Client: The site I'm looking at on 60S ribosomal protein L38 has a lone arginine, on a helix beside leucines and a lysine. I have an antibody Fv facing it.

Target: MPKQIHEIKDFLLTARRKDARSVRIKRAKGAVKFKVRCSRYLYTLCVHDADKANKLKQSLPPGLSVQEI

Starting design: VH: EVQLVESGGGLVQPGRSLTLSCGASGFTFSSYIMHWVRQAPGKGLEWVSGINGDGSSTGYADSVKGRFIISRDNAKNSLYLHMRSLTAEDTALYYCAKAVGAYFAPQGPMDYWGQGTLVTVSS VL: QSVLTQPPSVSAAPGQKVAISCSGSTSNIGLHGVSWYQQFPGTAPKLLLYDDDKRPSGIPDRFSGSKSGTSATLGITGLQTGDEAVYFCSTQDFELNQRLFGGGTKLTVL

Predicted complex (target, then binder):
Amino acid sequence: MPKQIHEIKDFLLTARRKDARSVRIKRAKGAVKFKVRCSRYLYTLCVHDADKANKLKQSLPPGLSVQEI
Amino acid sequence: EVQLVESGGGLVQPGRSLTLSCGASGFTFSSYIMHWVRQAPGKGLEWVSGINGDGSSTGYADSVKGRFIISRDNAKNSLYLHMRSLTAEDTALYYCAKAVGAYFAPQGPMDYWGQGTLVTVSS
Amino acid sequence: QSVLTQPPSVSAAPGQKVAISCSGSTSNIGLHGVSWYQQFPGTAPKLLLYDDDKRPSGIPDRFSGSKSGTSATLGITGLQTGDEAVYFCSTQDFELNQRLFGGGTKLTVL
Repeated sequence: MPKQIHEIKDFLLTARRKDARSVRIKRAKGAVKFKVRCSRYLYTLCVHDADKANKLKQSLPPGLSVQEI
Repeated sequence: EVQLVESGGGLVQPGRSLTLSCGASGFTFSSYIMHWVRQAPGKGLEWVSGINGDGSSTGYADSVKGRFIISRDNAKNSLYLHMRSLTAEDTALYYCAKAVGAYFAPQGPMDYWGQGTLVTVSS
Repeated sequence: QSVLTQPPSVSAAPGQKVAISCSGSTSNIGLHGVSWYQQFPGTAPKLLLYDDDKRPSGIPDRFSGSKSGTSATLGITGLQTGDEAVYFCSTQDFELNQRLFGGGTKLTVL
């Protein structure tokens, strides 16, 4: 079941969970979507600021499979 | 076994350029973030720069932005630091380091370090 | 001045315990995993802990890490004279987009 995250800090904390497995990054119209797969849920953050999206991409924790679409 | 060997340090005059190299072995070089970290004599550690596995993302400390360029050649298992406009504040032992875990974030923690190569900037 | 603040020194007797603090902010320790490095004179740093509390292979469990808010702590129990070294904390900073090191803490075992 998908879950919406609204803050970059909450996305990073979710991505650091022990059950986080992968992140998908998709560029869309005026936003970049980041999705982290955990055991039960897929958590989604939309980032509208290109500089913040780049910073978030560069802040992803180690050990995750990261895919850009 | 993981090995990192830095080279290219030496005595240079202020305003000159120098390129450091780090030869890597014992791991799949292209899969890992690599770093340069420096330590001035008697001082603490300062992160200088990092680069992700395919070289598509780099990071720099404010003290070196615009003057230093990190690069890698994955075919040669080599990491480089091109340093320009050197000043006395750049005098330090420069370590090459391998990050824990895989690619993407050029600032990951460092599990293997080389012995360092000394750069001295003096008239 | 380091963004990550550590005490310049700590000391304790053999067999005792110490805690070494690292103070940061919501943009670094509050968001990212903290790593700790041990450095003996004339040698390269060695990773003791990463991701706040994970020990690499070969690091004894008397070394431990914890984090509360924007502050992290390295704990060392059963102190040995061989633990005398400088200890650095490190983490990423989201706003700076850089890796930071604390100023280091010199541990003396007496």

How do they meet?

Consultant: Every structure here is predicted, and each verdict on binding is computed from those structures, not measured. Numbering runs sequentially along each chain; H: marks the heavy chain, L: the light, and target residues have no prefix.

That arginine, R16, forms salt bridges with L:D51 and L:D52 in CDR-L2, although the like-charged framework residue L:K67 is close. Its helix also presents I8, K9, L12 and L13. Another helix carries K55 through S59, followed by a loop containing P61 and P62, then a strand with V66. L:F94 rests against both helices, L:E95 pairs with K55, and H:F104 lies against K57, V66 and E68.

Client: The first trial is H:A105→G, in CDR-H3. What happens?

Consultant: The model finds it more likely to bind, so it becomes the best design so far. Alanine packed against Q58, which glycine only grazes. H:P106 and L:Q92 also lose their hold on Q58, and L:F94 leaves L56, while L:D51 gains contact with P62. Removing the methyl group may let the loop settle more comfortably.

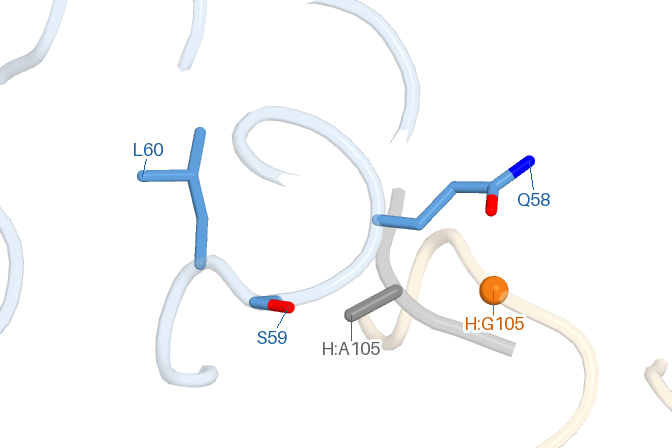
H:A105→G near Q58, S59 and L60, with the old side chain gray, the new one orange and target residues blue. Dashes in these pictures mark polar contacts in a single prediction; the discussion ignores those that don't recur across predictions.

Client: What about H:Q107→Y in CDR-H3 with L:F94→Y in CDR-L3?

Consultant: Predicted binding becomes more likely, and both edits stay. H:Y107 brushes Q58, where glutamine had no lasting contact. L:Y94 keeps the phenylalanine's packing on I8, L12, K55 and S59 and adds a backbone hydrogen bond to K55, while L:Q92 gains one to S59. A ring seems suited to spanning the helices, but neither edit can be credited alone.

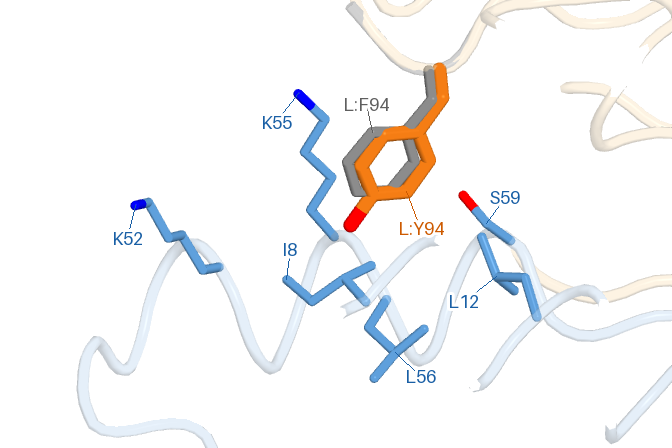
L:F94→Y among I8, L12, K55 and S59.

Client: And H:G105→K?

Consultant: Far less likely to bind, by the model, so glycine stays. It barely reached Q58, and with lysine there is no reliable placement of the antibody. Since glycine also beats alanine, I infer that this position has little room or needs glycine's backbone flexibility.

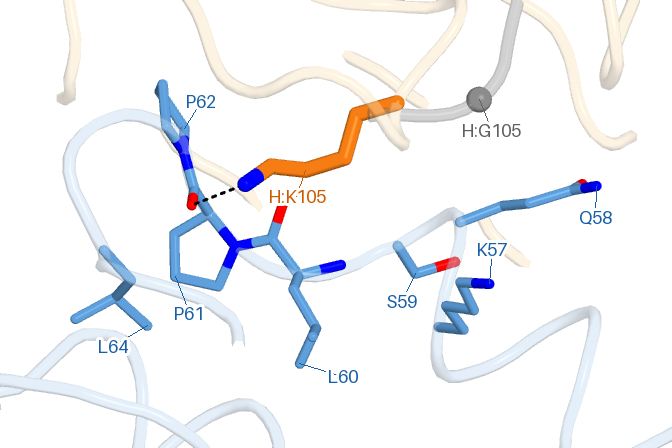
H:G105→K beside the target stretch from K57 to P62.

Client: How does H:F104→R in CDR-H3 fare with L:Y94→K?

Consultant: The predicted chance of binding falls sharply, and the pair is dropped. H:F104 lay against Q58 and V66, and L:Y94 spanned the helices; now no convincing complex emerges. Exchanging rings for positive charges on a lysine-rich target plausibly costs packing and adds repulsion, though either edit could be responsible.

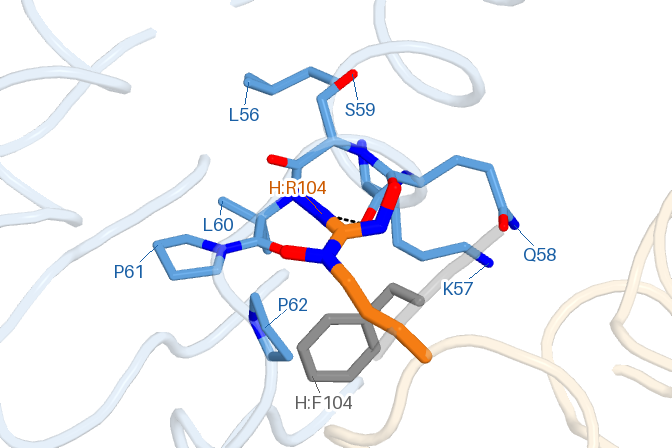
H:F104→R with target residues L56 through P62.

Client: Next is L:E95→D with L:Q98→A, both in CDR-L3.

Consultant: This version is more likely to bind in the model and becomes the best design so far. By now the glutamate only skimmed K55; the shorter aspartate forms a salt bridge with K9 instead. Position L:98 has no steady contact either way. The new charge pair is the visible explanation, though alanine might help shape the loop.

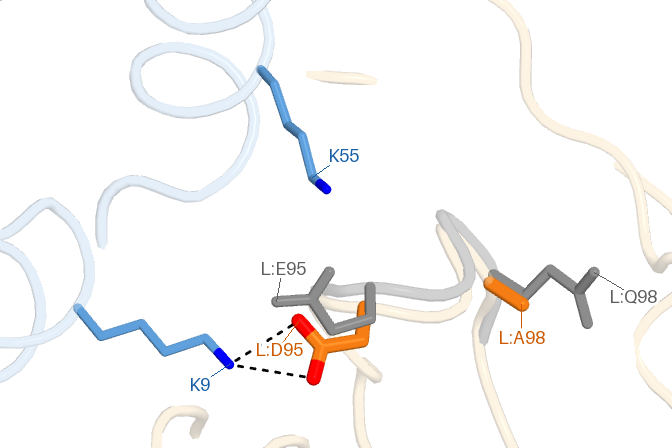
L:E95→D and L:Q98→A, with K9 and K55.

Client: What comes of L:S27→I in CDR-L1 with L:D52→R?

Consultant: The model rates it much less likely to bind, and neither edit is kept. Serine grazed K9, while isoleucine makes no steady contact. L:R52 gives up the aspartate's salt bridge with R16 and sits near the positive K18. Replacing attraction with repulsion is the probable cost, although it isn't tested alone.

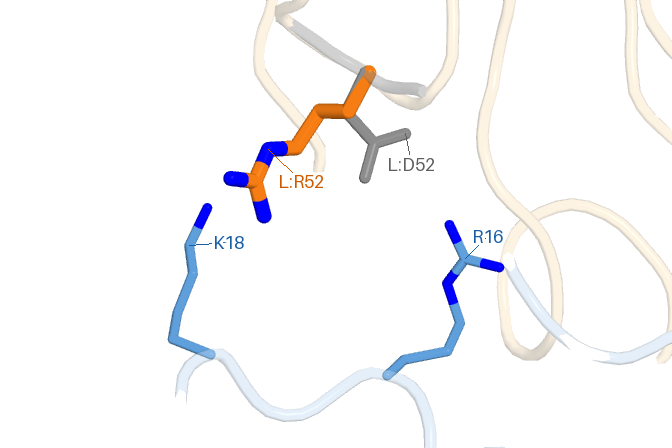
L:D52→R near R16 and K18.

Client: And L:G30→L with L:H32→F, both in CDR-L1?

Consultant: Together they make binding more likely, by the model, and both are carried forward. Glycine hardly touched L13, whereas leucine packs against it. Histidine brushed R16 and S59, whereas phenylalanine rests firmly on S59. Both plausibly bury more nonpolar surface, and their shares can't be separated.

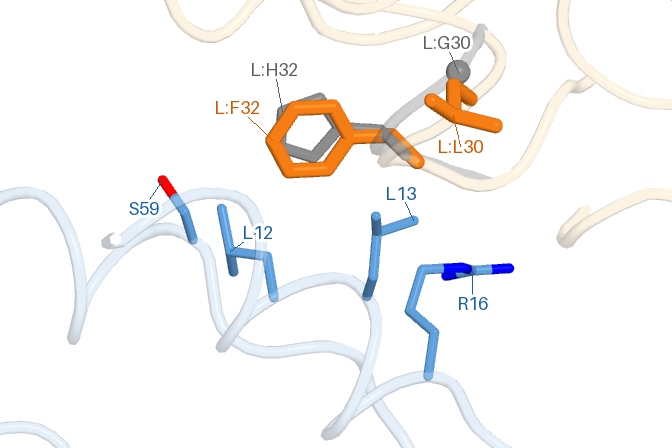
L:H32→F and L:G30→L, with L12, L13, R16 and S59.

Client: Take H:Y103→F in CDR-H3 with L:L31→Y in CDR-L1.

Consultant: That pair is predicted to be far less likely to bind and is set aside. Either ring at H:103 packs on P62, and L:D51 gains contact there. L:L31 nestled against K9, L12 and L13, but tyrosine loses L12. Branched leucine may fit this helix face better than a flat ring; the missing hydroxyl at H:103 could also matter.

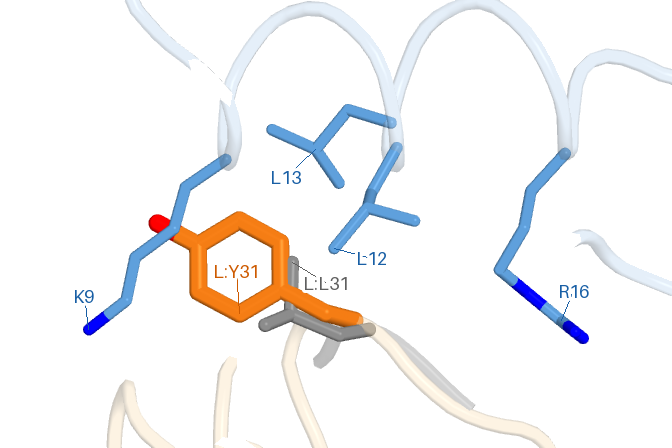
L:L31→Y against K9, L12, L13 and R16.

Client: What does L:L30→W do alone?

Consultant: It leaves the design less likely to bind, the model says, so leucine remains. Both side chains pack on L13, so the contacts don't explain the drop. Tryptophan reaches no new partner, and its bulk may simply be harder to accommodate.

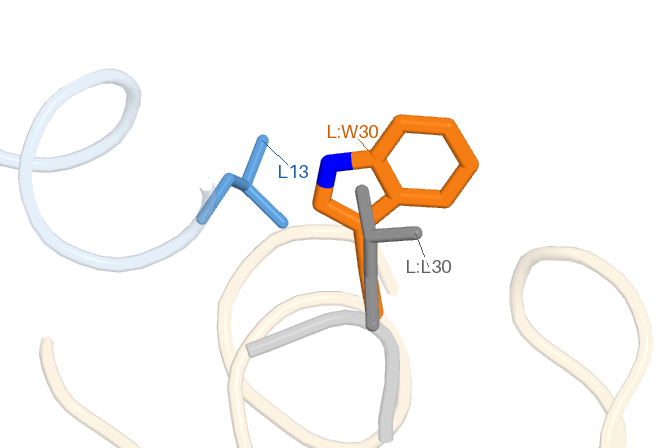
L:L30→W beside L13.

Client: And H:S57→Y, in CDR-H2?

Consultant: The modelled likelihood of binding is essentially unchanged, and the best design so far keeps serine. Tyrosine packs against Q58, which serine at this stage barely touches. An added contact, then, need not bring any benefit.

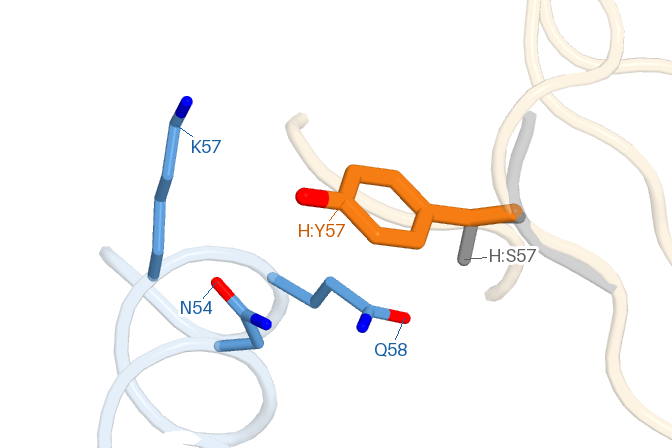
H:S57→Y near target residues N54, K57 and Q58.

Client: Suppose it's H:S57→M, with L:N97→Y in CDR-L3.

Consultant: Binding is less likely in the prediction, so both are discarded. Methionine reaches K57 and Q58, and L:Y97 trades asparagine's hydrogen bond to K55 for packing. H:P106 gains Q58, but H:F104 loses it and L:L30 leaves L13. The new packing may not repay the lost polar bond and the shifts elsewhere.

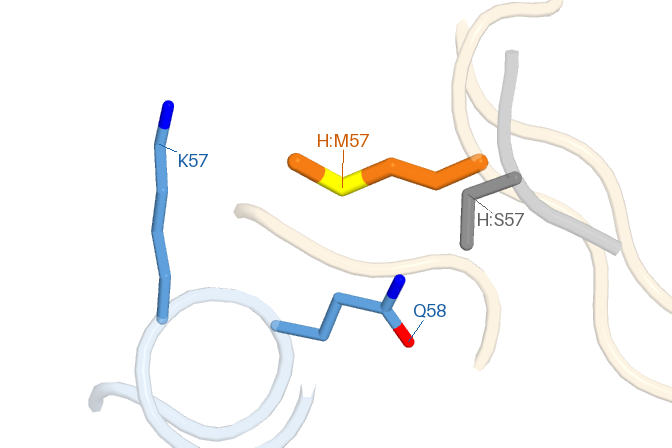
H:S57→M beside K57 and Q58.

Client: How about H:A102→P in CDR-H3 with L:D95→F?

Consultant: By the model, this one is far less likely to bind, and it isn't kept. Proline, like alanine, just skims P62. Phenylalanine abandons the salt bridge with K9 and only grazes K55, while L:Q92 loses its hydrogen bond to S59. The lost charge pair is a plausible cause, but proline could also strain its loop.

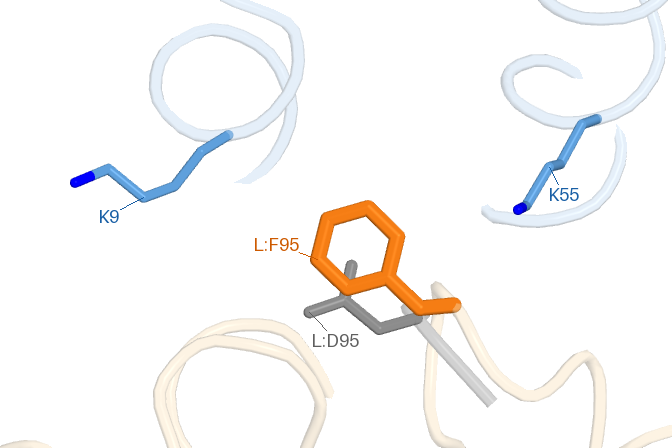
L:D95→F, with K9 and K55.

Client: What happens with H:F104→Y and L:Y94→F?

Consultant: The design comes out less likely to bind in the model, so neither is adopted. H:Y104 retains the packing on Q58, L60, P61 and V66 and adds a hydrogen bond to the L64 backbone. L:F94 preserves all the tyrosine's contacts, including the backbone bond to K55, which therefore doesn't need the hydroxyl. The contacts leave this decline unexplained.

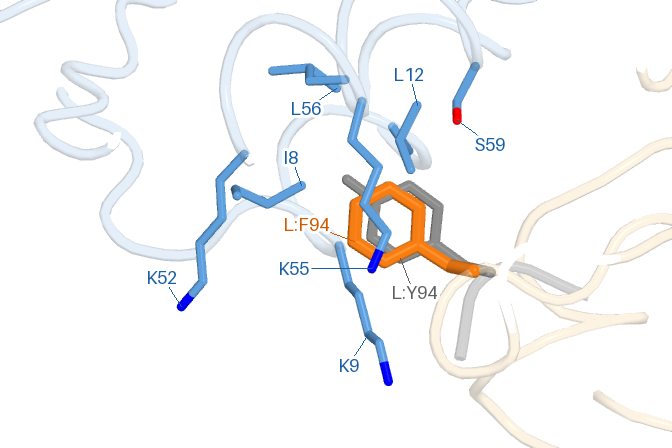
L:Y94→F among I8, L12, K55 and S59.

Client: And H:S57→R with H:Y103→W?

Consultant: Its predicted likelihood of binding drops steeply, and the best design so far stands. Arginine packs on Q58, which serine only brushed. Tryptophan stays on P62, but neighboring H:F104 loses L60. The larger ring may displace that neighbor, or the positive charge may be unwelcome near the target's lysines.

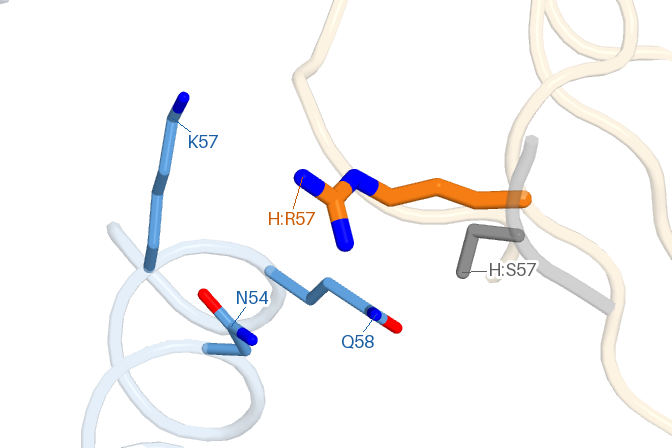
H:S57→R near N54, K57 and Q58.

Client: Now H:P109→A in CDR-H3, together with L:D95→F.

Consultant: Much less likely to bind, according to the model, and both are dropped. Neither residue at H:109 holds the target, though proline may brace the loop. L:F95 again swaps the K9 salt bridge for a glancing touch on K55. H:F104 also loses Q58 and L60, and L:L30 loses L13. Two large setbacks sharing L:D95→F point toward the aspartate's importance without isolating it.

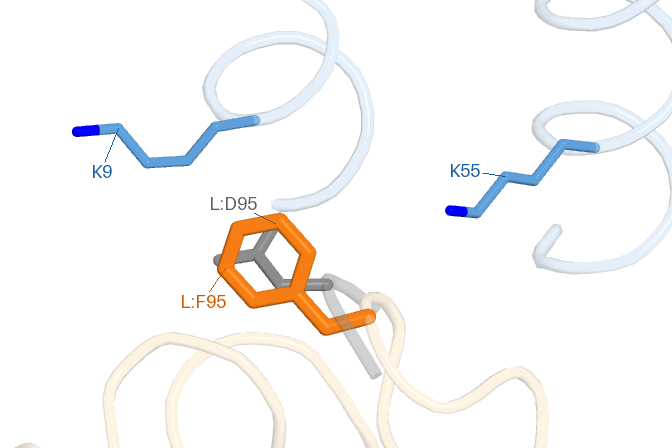
L:D95→F shown with K9 and K55.

Client: What about L:S27→V with L:G33→S, both in CDR-L1?

Consultant: The model makes binding far less likely, so neither stays. Valine packs on K9, which serine only grazed, and L:Y94 gains K9 too. However, L:S33 loses glycine's light touch on R16, the L:D51 salt bridge to R16 disappears, H:F104 leaves Q58 and L:L30 leaves L13. I suspect a reshaped loop disturbs the wider fit.

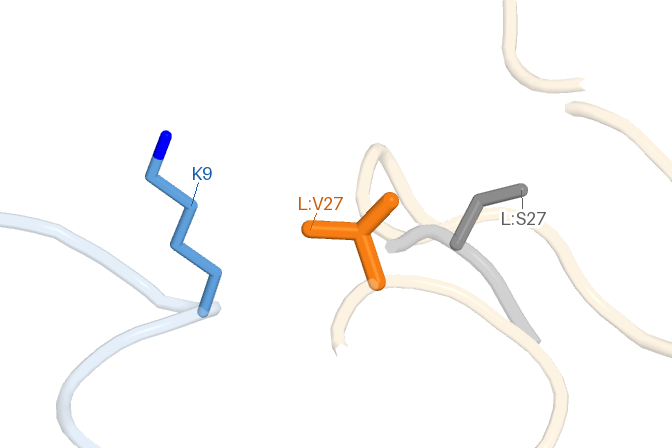
L:S27→V beside K9.

Client: And L:F32→P?

Consultant: It is predicted to be much less likely to bind, and phenylalanine is retained. The ring rested on S59; with proline, the model cannot place the antibody with confidence. Proline removes that ring and restricts the backbone, probably disrupting CDR-L1.

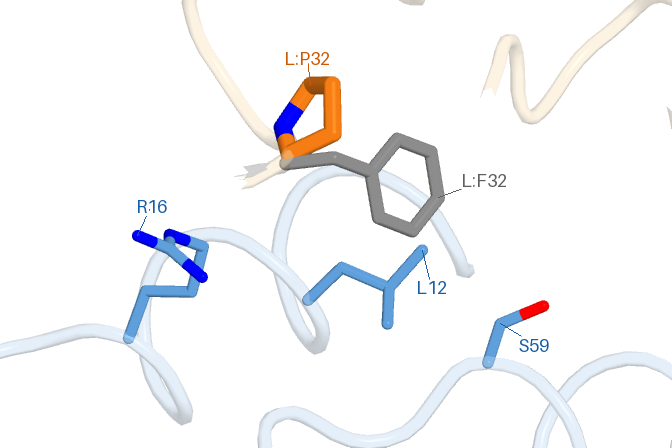
L:F32→P laid onto the earlier design's pose, with L12, R16 and S59.

Client: How does H:F104→S do with L:L31→Y?

Consultant: The modelled chance of binding is far lower, and both edits are rejected. Serine keeps Q58 but gives up the phenylalanine's L60, P61 and V66, while L:Y31 again misses L12. Both thin out the nonpolar packing, so either could account for the loss.

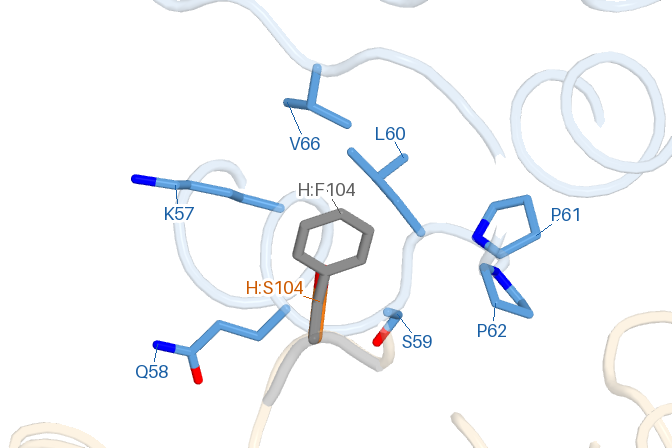
H:F104→S with Q58, L60, P61 and V66.

Client: Which design is best overall?

Consultant: The one from trial 7, carrying H:A105→G, H:Q107→Y, L:G30→L, L:H32→F, L:F94→Y, L:E95→D and L:Q98→A. By the model it is far more likely to bind than the starting design, and its interface is confidently predicted.

Final design: VH: EVQLVESGGGLVQPGRSLTLSCGASGFTFSSYIMHWVRQAPGKGLEWVSGINGDGSSTGYADSVKGRFIISRDNAKNSLYLHMRSLTAEDTALYYCAKAVGAYFGPYGPMDYWGQGTLVTVSS VL: QSVLTQPPSVSAAPGQKVAISCSGSTSNILLFGVSWYQQFPGTAPKLLLYDDDKRPSGIPDRFSGSKSGTSATLGITGLQTGDEAVYFCSTQDYDLNARLFGGGTKLTVL

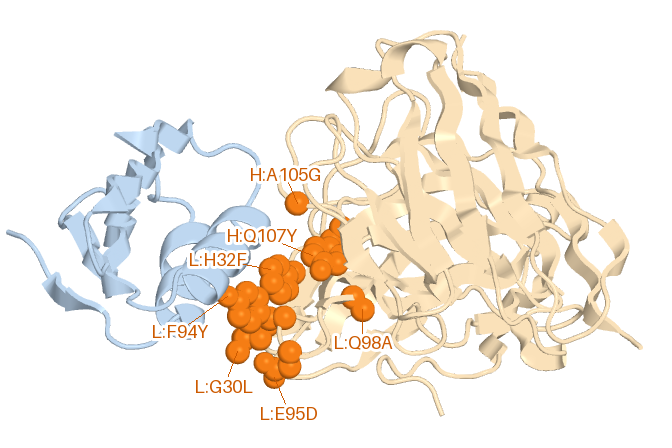
The final complex, with the target pale blue, the binder pale orange and side chains that differ from the start as orange spheres.

Client: So what does this target want from a binder?

Consultant: The predictions favor close nonpolar packing bordered by acidic side chains. Leucines at L:30 and L:31 cover L13, with L:31 also reaching K9 and L12. L:Y94 spans the helices, L:F32 rests on S59, H:Y103 meets P62, and H:F104 covers Q58, L60, P61 and V66. Aspartates at L:51 and L:52 answer R16, and another at L:95 answers K9. The polar L:Q92 and L:N97 hydrogen-bond to S59 and K55, while H:105 does best as glycine.

Single edits argue against lysine at H:105, proline at L:32 and tryptophan at L:30. Paired edits suggest, less directly, avoiding new positive charges, loss of the aspartates, tyrosine at L:31 and removal of the rings at H:104 and L:94. Extra bulk at H:57 shows no predicted benefit.